Student: How can a nanobody grip a surface where greasy helical side chains lie beside a strand with backbone groups to satisfy, and acidic residues border both? The target is a cytoplasmic chaperone of the TorD family, from Alteromonadales.

Its sequence is: MKQINNQDMYVAALRVLHNQFYHSPTSARLKELEQSGLLDTWPTLGSARVLNQAIIEISHSLQRDELKEVEMDYYRLFVGPGPVLAYPWGSVYTERENLVCGESTWAFQKFCRAHGVDLQPEQTGPTDHFGLMLAILAALLEQGNDQGINELLQQHLMPWAPRMLELVCQHAATDHYRGFAKLTAQLLDCLVNERALLISQKVLYF

The starting nanobody is: QVQLVESGGGLVQAGGSLRLSCAASGSLLSYDSVGWYRQAPGKQRELVAAIINDLFINYADSVKGRFTLSRDNAKNTVYLQMNSLKPEDTAVYYCNVKGTQSYWGQGTQVTVSS

In silico complex, binder last:
Amino acid sequence: MKQINNQDMYVAALRVLHNQFYHSPTSARLKELEQSGLLDTWPTLGSARVLNQAIIEISHSLQRDELKEVEMDYYRLFVGPGPVLAYPWGSVYTERENLVCGESTWAFQKFCRAHGVDLQPEQTGPTDHFGLMLAILAALLEQGNDQGINELLQQHLMPWAPRMLELVCQHAATDHYRGFAKLTAQLLDCLVNERALLISQKVLYF
Amino acid sequence: QVQLVESGGGLVQAGGSLRLSCAASGSLLSYDSVGWYRQAPGKQRELVAAIINDLFINYADSVKGRFTLSRDNAKNTVYLQMNSLKPEDTAVYYCNVKGTQSYWGQGTQVTVSS
């Protein structure tokens, strides 16, 4: 059995996943994903069956879907205009009125300052973005900051991330985002399980 | 295939300041991480500060509040302003960029005397 606690493996995967959720797709980025061999070398985290199915889905989308279709799916899922299907901001799930930039957002900013993460909200928009949290997780893993990793997963990410990823799987129009949601869920579950973390229970409002 | 050239290292008394520069041969915007690491004799190389995905700066606990990372994209240069230097900051400082591959500069010595 391959060791699944390899820090470098998680960091590399999280950089790819950050990119998929934080940035709309471009032709250059999709070609790089197809040509780089990244999907062929994806870490064996969690269920091999689920991972293989997700990789097949993404590979099929890269070969069959036009950029515009993947881009439209990104906007439908995460941006708008109109009702967003899988809001990428934690406060939408954890705040009673589905607020962007609520009290949970401020708690996350405080967490970041405590762990040496200097956020630029004017540059990033709402700081509790799923994709941004994946990049911060990768930085904390690379740093070996176990307290920061555990707190991020337990308090700020995992209370709502499984719900967001479920909505992506449910509503994605392309296998591109459906597949990446599955890869992300497997990776996050493996980190939580390896660290024996208890996730804070929160009532979700979305 | 980016080339990284560090400058600004040297000898300084405790409490003093130094500014390190790293000039890159190409755009720094194409990398997931741009910043500085350091290695003291007999120790492992450790993060000092890095700009992550152009979205945030990650500082080591030992330097936050004292060191400031900045970048000039027009000059493809990243800077490390080091204030309130301590003897424990003595190390070789390496410029680093990370993307698909990781690239390192040659290193510049910083020595903080008591």
């Amino acid at each position: 059995m391959k060791q699944i606690n390899n820090q470098d493996m998680y960091v590399a995967a999280l950089r790819v996943l950050h990119n998929q959720f934080y940035h709309s797709p471009t032709s250059a980025r999709l070609k790089e994903l197809e040509q780089s061999g990244l999907l062929d070398t994806w870490p064996t985290l969690g269920s091999a069956r689920v991972l293989n199915q997700a990789i097949i889905e993404i590979s099929h989308s890269l070969q069959r879907d036009e950029l515009k279709e993947v881009e439209m799916d990104y906007y439908r899922l995460f941006v708008g205009p109109g009702p967003v299907l899988a809001y990428p901001w934690g406060s939408v799930y954890t705040e009673r009125e589905n607020l962007v930039c609520g009290e949970s957002t401020w708690a996350f900013q405080k967490f970041c300052r405590a762990h040496g993460v200097d956020l630029q909200p004017e540059q990033t928009g709402p700081t509790d973005h799923f994709g941004l949290m994946l990049a911060i997780l990768a930085a904390l893993l690379e740093q070996g900051n176990d307290q920061g990793i555990n707190e991020l997963l337990q308090q700020h990410l995992m209370p709502w991330a499984p719900r967001m990823l479920e909505l992506v799987c449910q509503h994605a129009a392309t296998d591109h985002y459906r597949g990446f949601a599955k890869l992300t869920a497997q990776l996050l579950d493996c980190l939580v399980n390896e660290r024996a973390l208890l996730i804070s229970q929160k009532v979700l409002y979305f | 295939q980016v080339q990284l050239v560090e400058s600004g290292g040297g000898l300084v008394q405790a409490g003093g300041s130094l500014r390190l520069s790293c000039a890159a041969s190409g755009s720094l915007l194409s990398y997931d991480s741009v910043g500085w690491y350091r290695q003291a004799p007999g120790k492992q190389r450790e993060l000092v500060a890095a700009i992550i995905n152009d979205l945030f700066i990650n500082y080591a606990d030992s330097v936050k509040g004292r060191f400031t990372l900045s970048r000039d994209n027009a000059k493809n240069t990243v800077y490390l302003q080091m204030n309130s230097l301590k003897p424990e900051d003595t190390a070789v400082y390496y410029c680093n960029v990370k993307g698909t591959q990781s690239y390192w500069g040659q290193g510049t010595q910083v020595t903080v005397s008591s």

Tutor: Every structure here, like every gain or loss in binding, is a computational estimate rather than a measurement. Numbering is sequential along each chain, with no antibody scheme.

In the starting binder's CDR2 loop, L55 rests against target Y22, T124 and L132, and F56 against target V117, L119, L132, A135, I136 and A139. Binder I57 and Y59 make backbone-to-backbone hydrogen bonds with target D118 and G116. Elsewhere, binder L47 meets target Q143, K64 hydrogen-bonds to the backbone of target A114, and K98 forms a salt bridge with target E142.

Student: In the first trial, is binding impaired by D54→S/T100→G?

Tutor: Yes, predicted binding is severely impaired. Binder D54 in CDR2 only grazes target Q123, and T100 in CDR3 has no stable contact, yet the variant cannot be placed reliably. The contacts don't explain this, and the starting design remains the current lead.

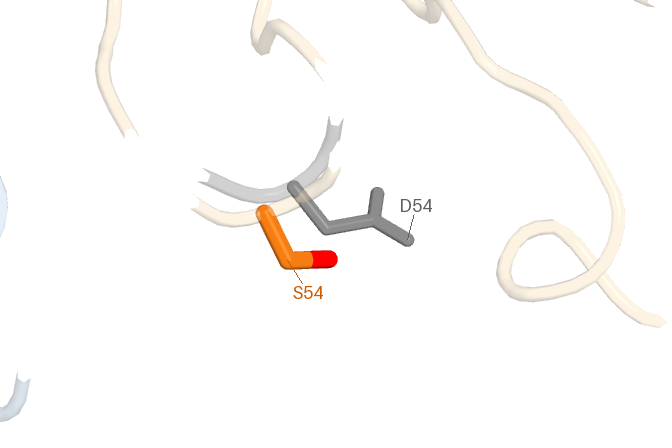
D54→S is shown with no target residue near enough to draw; close-ups use gray for the old side chain, orange for the new and blue for target residues. These views use one predicted model apiece and draw its polar contacts as dashes; a bond that most other predictions lack is treated as absent in the text.

Student: Suppose D32→A/I57→V were present. Would this be a poorer binder?

Tutor: Yes, a far poorer one is predicted. Binder D32 in CDR1 brushes target R15, while I57 pairs with the backbone of target D118. Valine could make that same bond, yet no convincing complex emerges, and neither mutation can be blamed individually.

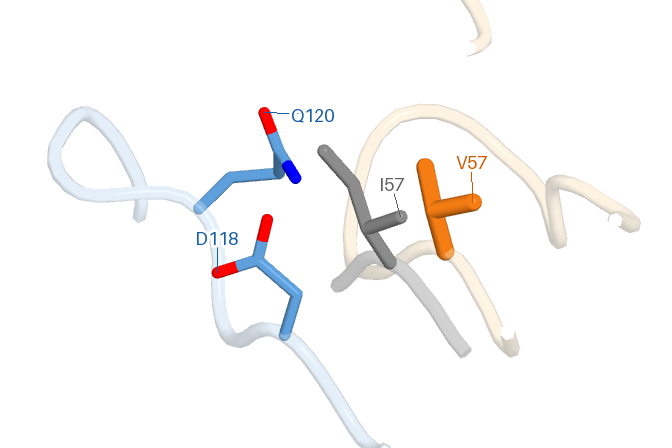
I57→V is shown beside target D118 and Q120.

Student: How would you classify L29→R/V34→T: enhancing, neutral or detrimental?

Tutor: Enhancing, by prediction, so both enter the current lead. Neither CDR1 position holds a steady target contact before or after. However, binder L55 trades target T124 for Q123, and binder I57 gains packing against target Q120. The more polar pair may act indirectly, by shifting how CDR2 sits.

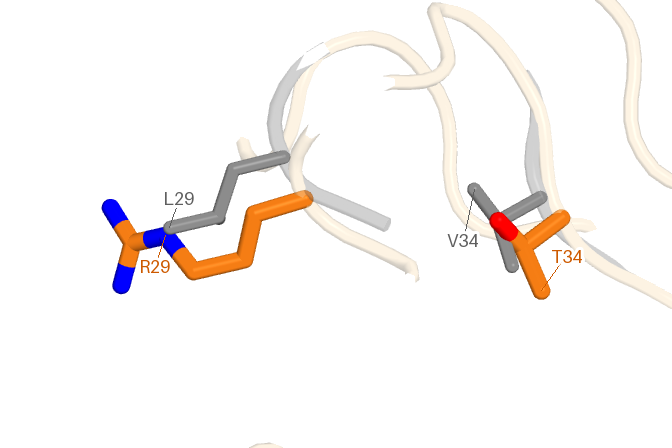
L29→R/V34→T is shown with no target residue near enough to draw.

Student: Before I put N53→L on the order sheet, does it hurt binding?

Tutor: Yes, in this background predicted binding suffers badly. Binder N53 in CDR2 lightly touches target H18 and A135. With leucine there is no dependable pose from which to read a cause.

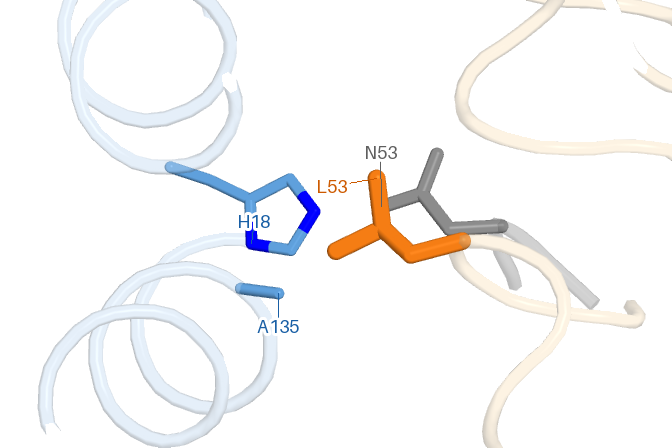
N53→L is shown with target H18 and A135.

Student: Would you label F56→M/G99→R a gain, a loss or neutral?

Tutor: A large predicted loss. Binder F56 nestles in the hydrophobic patch between the target's strand and helix, whereas G99 in CDR3 makes no lasting contact. The variant has no reliable placement. Flexible methionine may replace the flat ring poorly, although arginine could also disturb CDR3.

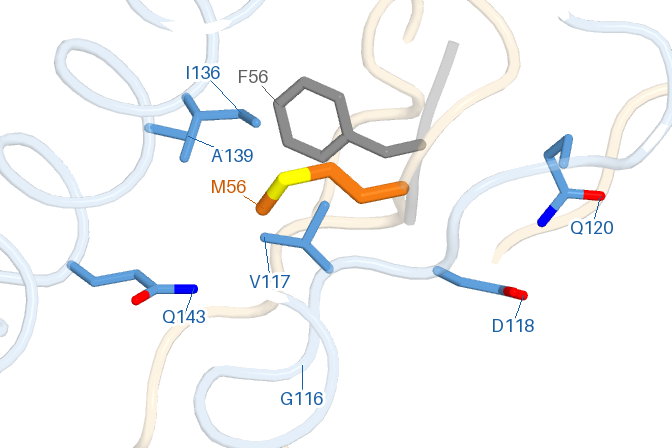
F56→M is shown among target residues including V117, I136 and A139.

Student: Is binding impaired by S33→T/N58→L/T100→S?

Tutor: Not at all; predicted binding is greatly enhanced, and all three join the current lead. In CDR2, N58 lies against target A139, while L58 reaches both A139 and Q143. Binder position 33 gains a faint touch on target R15, position 100 loses one on target E32, and L55 leaves target Q123. Leucine plausibly suits alanine's methyl group and glutamine's methylenes, but this trial doesn't isolate it.

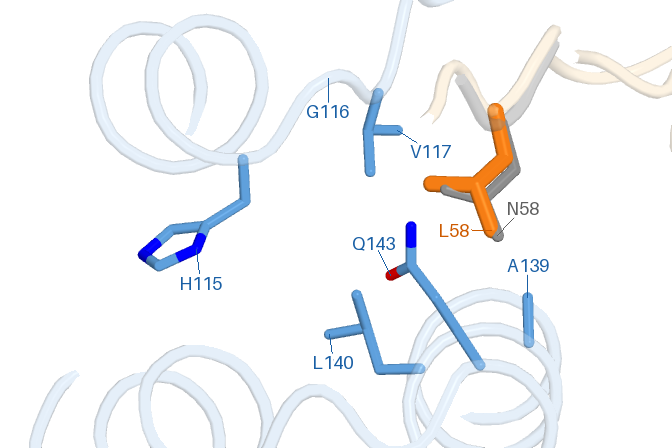
N58→L is shown with target residues including A139, L140 and Q143.

Student: Suppose R29→G/L58→N were present. Would the binder be poorer?

Tutor: Yes, much poorer in the prediction. Binder position 29 has no steady contact either way. At 58, packing against target A139 and Q143 fades to glancing contacts with those two and H115, G116 and V117. Binder Y59 gains a backbone hydrogen bond to target Q143, apparently without compensating. Lost packing is a likely cause, though glycine might also loosen CDR1.

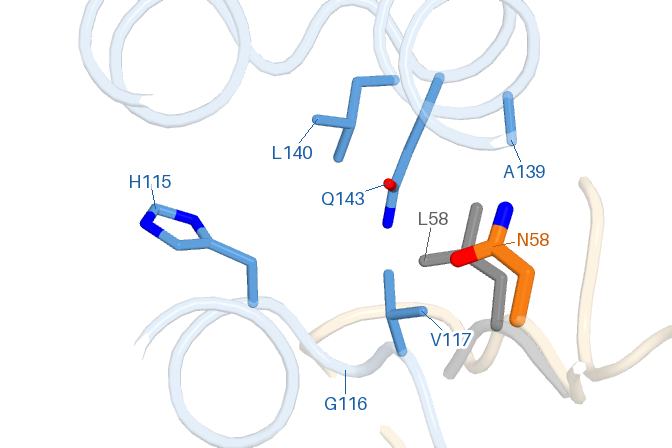
L58→N is shown with target residues including H115, V117, A139 and Q143.

Student: Is L55→Y enhancing, neutral or detrimental?

Tutor: Strongly detrimental to computed affinity. Like leucine, the tyrosine bonds through its backbone to target Q120 and touches L132, but it exchanges target Y22 for Q123 and T127. The larger ring may not fit where leucine sits.

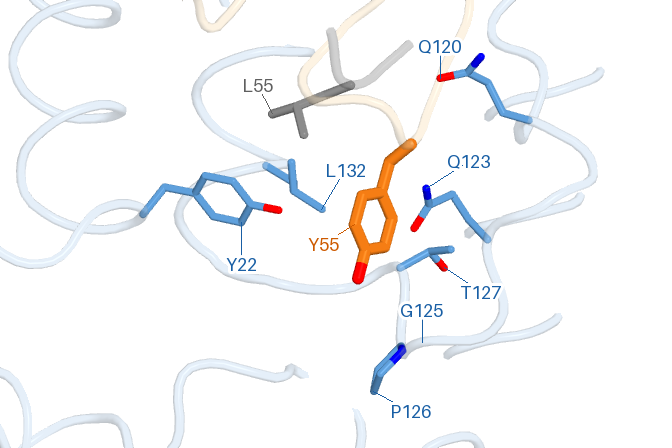
L55→Y is shown with target residues including Y22, Q123, T127 and L132.

Student: Before I order N53→L on the current lead, does it hurt binding here?

Tutor: No, it is actually predicted to help, and it is carried forward. Where asparagine only skims target H18 and A135, leucine settles against the H18 ring. The same mutation fares badly before S33→T/N58→L/T100→S is present, so its value depends on background. Perhaps those changes position the loop to use the added nonpolar surface.

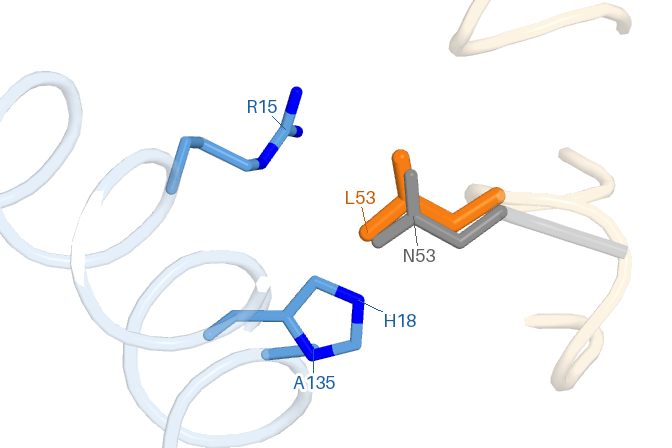
N53→L is shown with target R15, H18 and A135.

Student: Is R29→L/S102→E a gain, a loss or neutral?

Tutor: A predicted loss. Neither binder position, 29 in CDR1 or 102 in CDR3, engages the target steadily before or after, so the contacts offer no explanation.

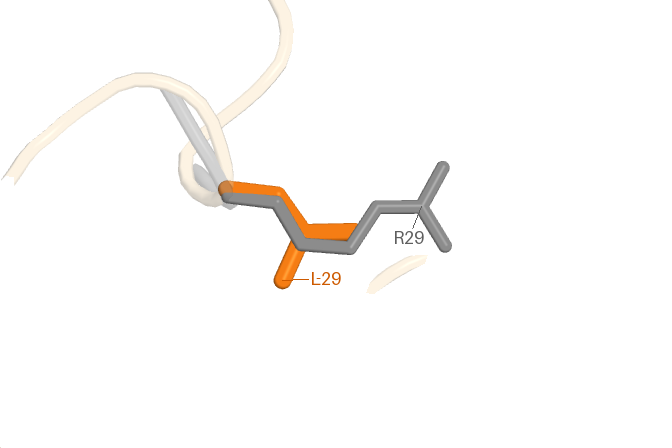
R29→L is shown with no target residue near enough to draw.

Student: Is binding impaired by I52→L/F56→I?

Tutor: Yes, heavily, according to the prediction. Binder I52 in CDR2 just reaches target R15 and A139, while F56 covers the hydrophobic patch. No trustworthy pose remains. Removing the ring is the natural suspect, but the two mutations come together.

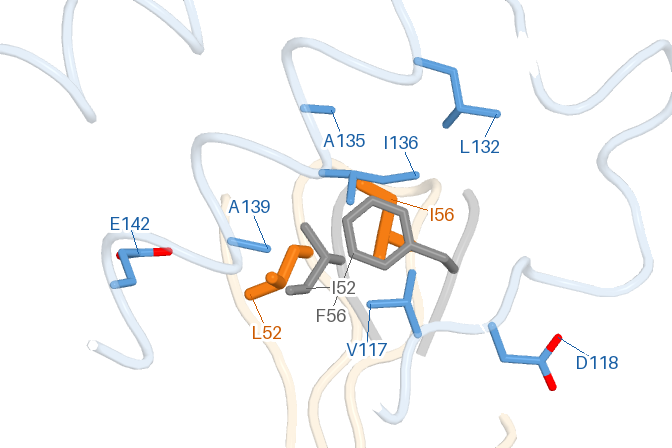
I52→L/F56→I is shown with target residues including V117, L132, I136 and A139.

Student: Suppose F56→Y/I57→Y were present. Would that make a poorer binder?

Tutor: Yes, a far poorer one is expected, with no well-defined complex. Tyrosine at 56 could push a hydroxyl among the nonpolar target side chains that surround phenylalanine. At 57, a ring might crowd target Q120, where isoleucine rests. Either could be responsible.

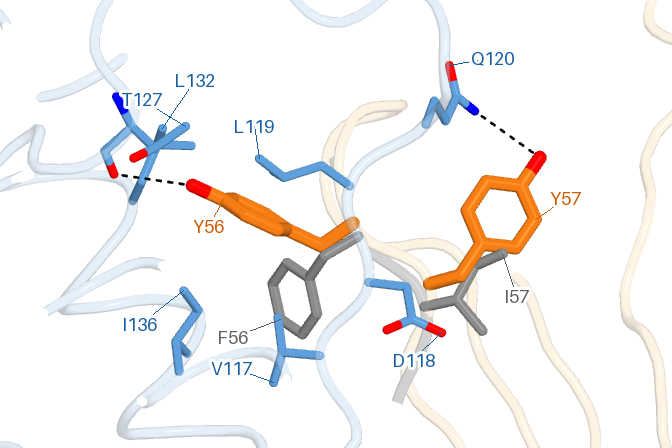
F56→Y/I57→Y is shown with target residues including D118, L119, Q120 and I136.

Student: How would you classify F56→I alone?

Tutor: Strongly detrimental to predicted affinity. Isoleucine keeps target L132, A135 and I136 but loses A139 and the strand residues V117 and L119. This isolates binder position 56 and suggests that phenylalanine spans helix and strand in a way the smaller, branched side chain cannot.

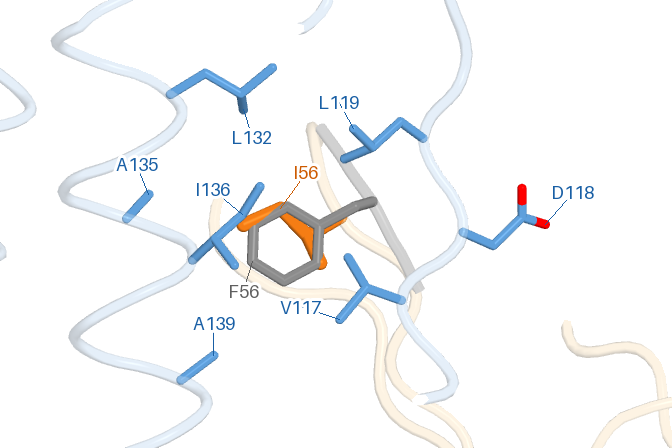
F56→I is shown with target residues including V117, L119, L132, A135, I136 and A139.

Student: Before L55→F goes on the order sheet, does it hurt binding?

Tutor: Yes, modelled binding suffers greatly. Leucine fits against target Y22 and L132, whereas the phenylalanine variant finds no assured placement. Since tyrosine also fares badly, aromatic bulk seems a likelier problem than the hydroxyl.

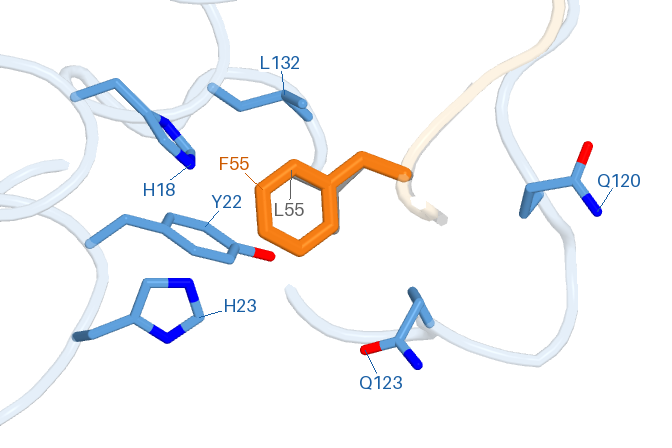
L55→F is shown with target residues including Y22, Q120 and L132.

Student: Which label fits I57→E: gain, loss or neutral?

Tutor: Loss, and a large one by prediction. The backbone bond to target D118 survives, but packing on target Q120 goes, and the new carboxylate lies near that of D118. Repulsion and lost packing probably outweigh a new contact between binder L58 and target V117.

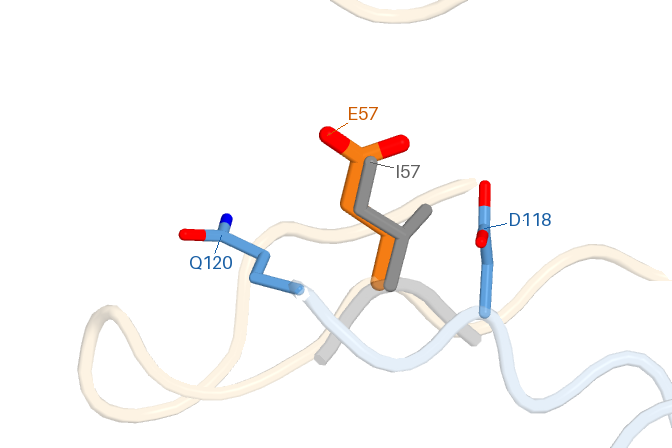
I57→E is shown beside target D118 and Q120.

Student: Is binding impaired by L55→A/I57→H?

Tutor: Yes, predicted binding drops sharply, and the pose becomes uncertain. Alanine probably cannot reach target Y22 and L132 as leucine does, and histidine may fit target Q120 less well than isoleucine. Their effects can't be separated.

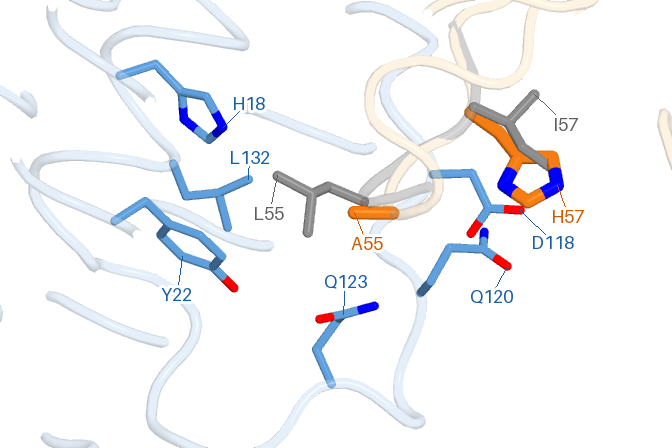
L55→A/I57→H is laid onto the earlier design's pose, with target residues including Y22, D118, Q120 and L132.

Student: Suppose only L58→N were present. Would the binder be poorer?

Tutor: Yes, far poorer, as computed. Leucine lies against target A139 and Q143, and with asparagine no reliable complex is found. This single reversal shows that binder L58 matters in the current lead, probably through nonpolar packing.

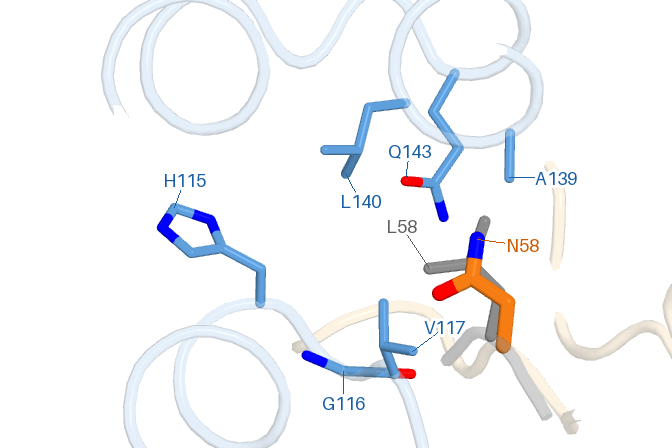
L58→N is shown with target residues including V117, A139 and Q143.

Student: Would you call I57→L enhancing, neutral or detrimental?

Tutor: Detrimental in the prediction, though less so than glutamate. Leucine retains the backbone bond with target D118, but its side chain moves from target Q120 onto D118, and binder Y59 loses its own packing there. Branching appears to matter even at equal size.

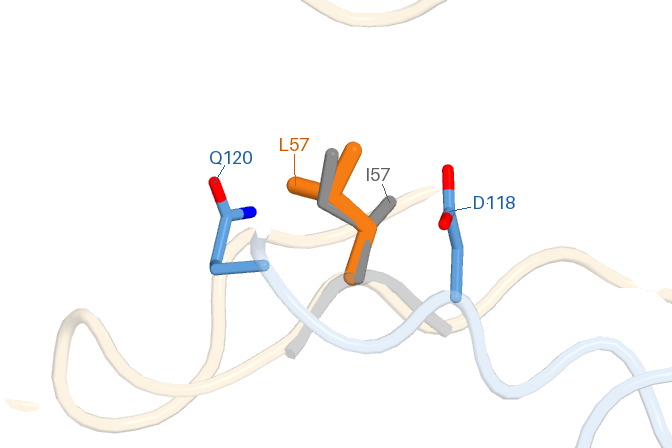
I57→L is shown beside target D118 and Q120.

Student: Which design comes out best overall?

Tutor: The one carrying L29→R/S33→T/V34→T/N53→L/N58→L/T100→S. It is predicted to bind far better than the start, with a confidently modelled interface.

Its sequence is: QVQLVESGGGLVQAGGSLRLSCAASGSLRSYDTTGWYRQAPGKQRELVAAIILDLFILYADSVKGRFTLSRDNAKNTVYLQMNSLKPEDTAVYYCNVKGSQSYWGQGTQVTVSS

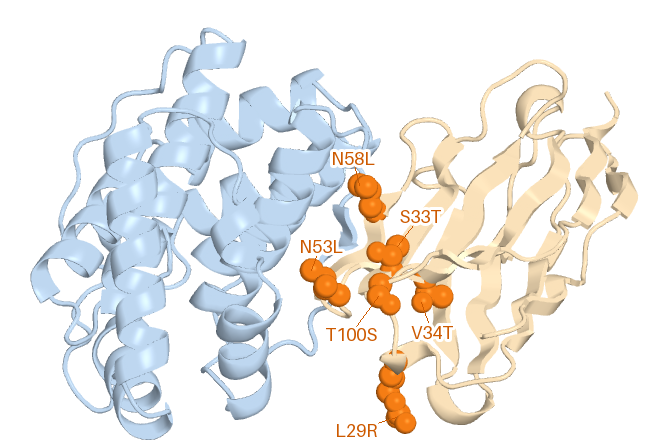
The whole final complex is shown with the target pale blue, the binder pale orange and side chains that differ from the start as orange spheres.

Student: So what does this target want from a binder?

Tutor: The predictions favor a CDR2 that combines backbone pairing with closely fitted hydrophobic side chains. Binder L55, I57 and Y59 hydrogen-bond to the backbones of target Q120, D118 and G116. Around them, binder K64 bonds to target A114 and K98 pairs with target E142, though neither lysine is tested by mutation.

The favored side chains are phenylalanine at 56 to span the hydrophobic patch, leucine at 55 against target Y22 and L132, isoleucine at 57 against target Q120, and leucine at 58 against target A139 and Q143. Leucine at 53, against target H18, is favored only in the background containing S33→T/N58→L/T100→S.

The predictions argue against aromatic rings at 55, a smaller branched residue at 56, negative charge or leucine's branching at 57, and asparagine at 58. Even nonpolar replacements can lower predicted binding here, so each side chain needs a suitable shape as well as a greasy surface.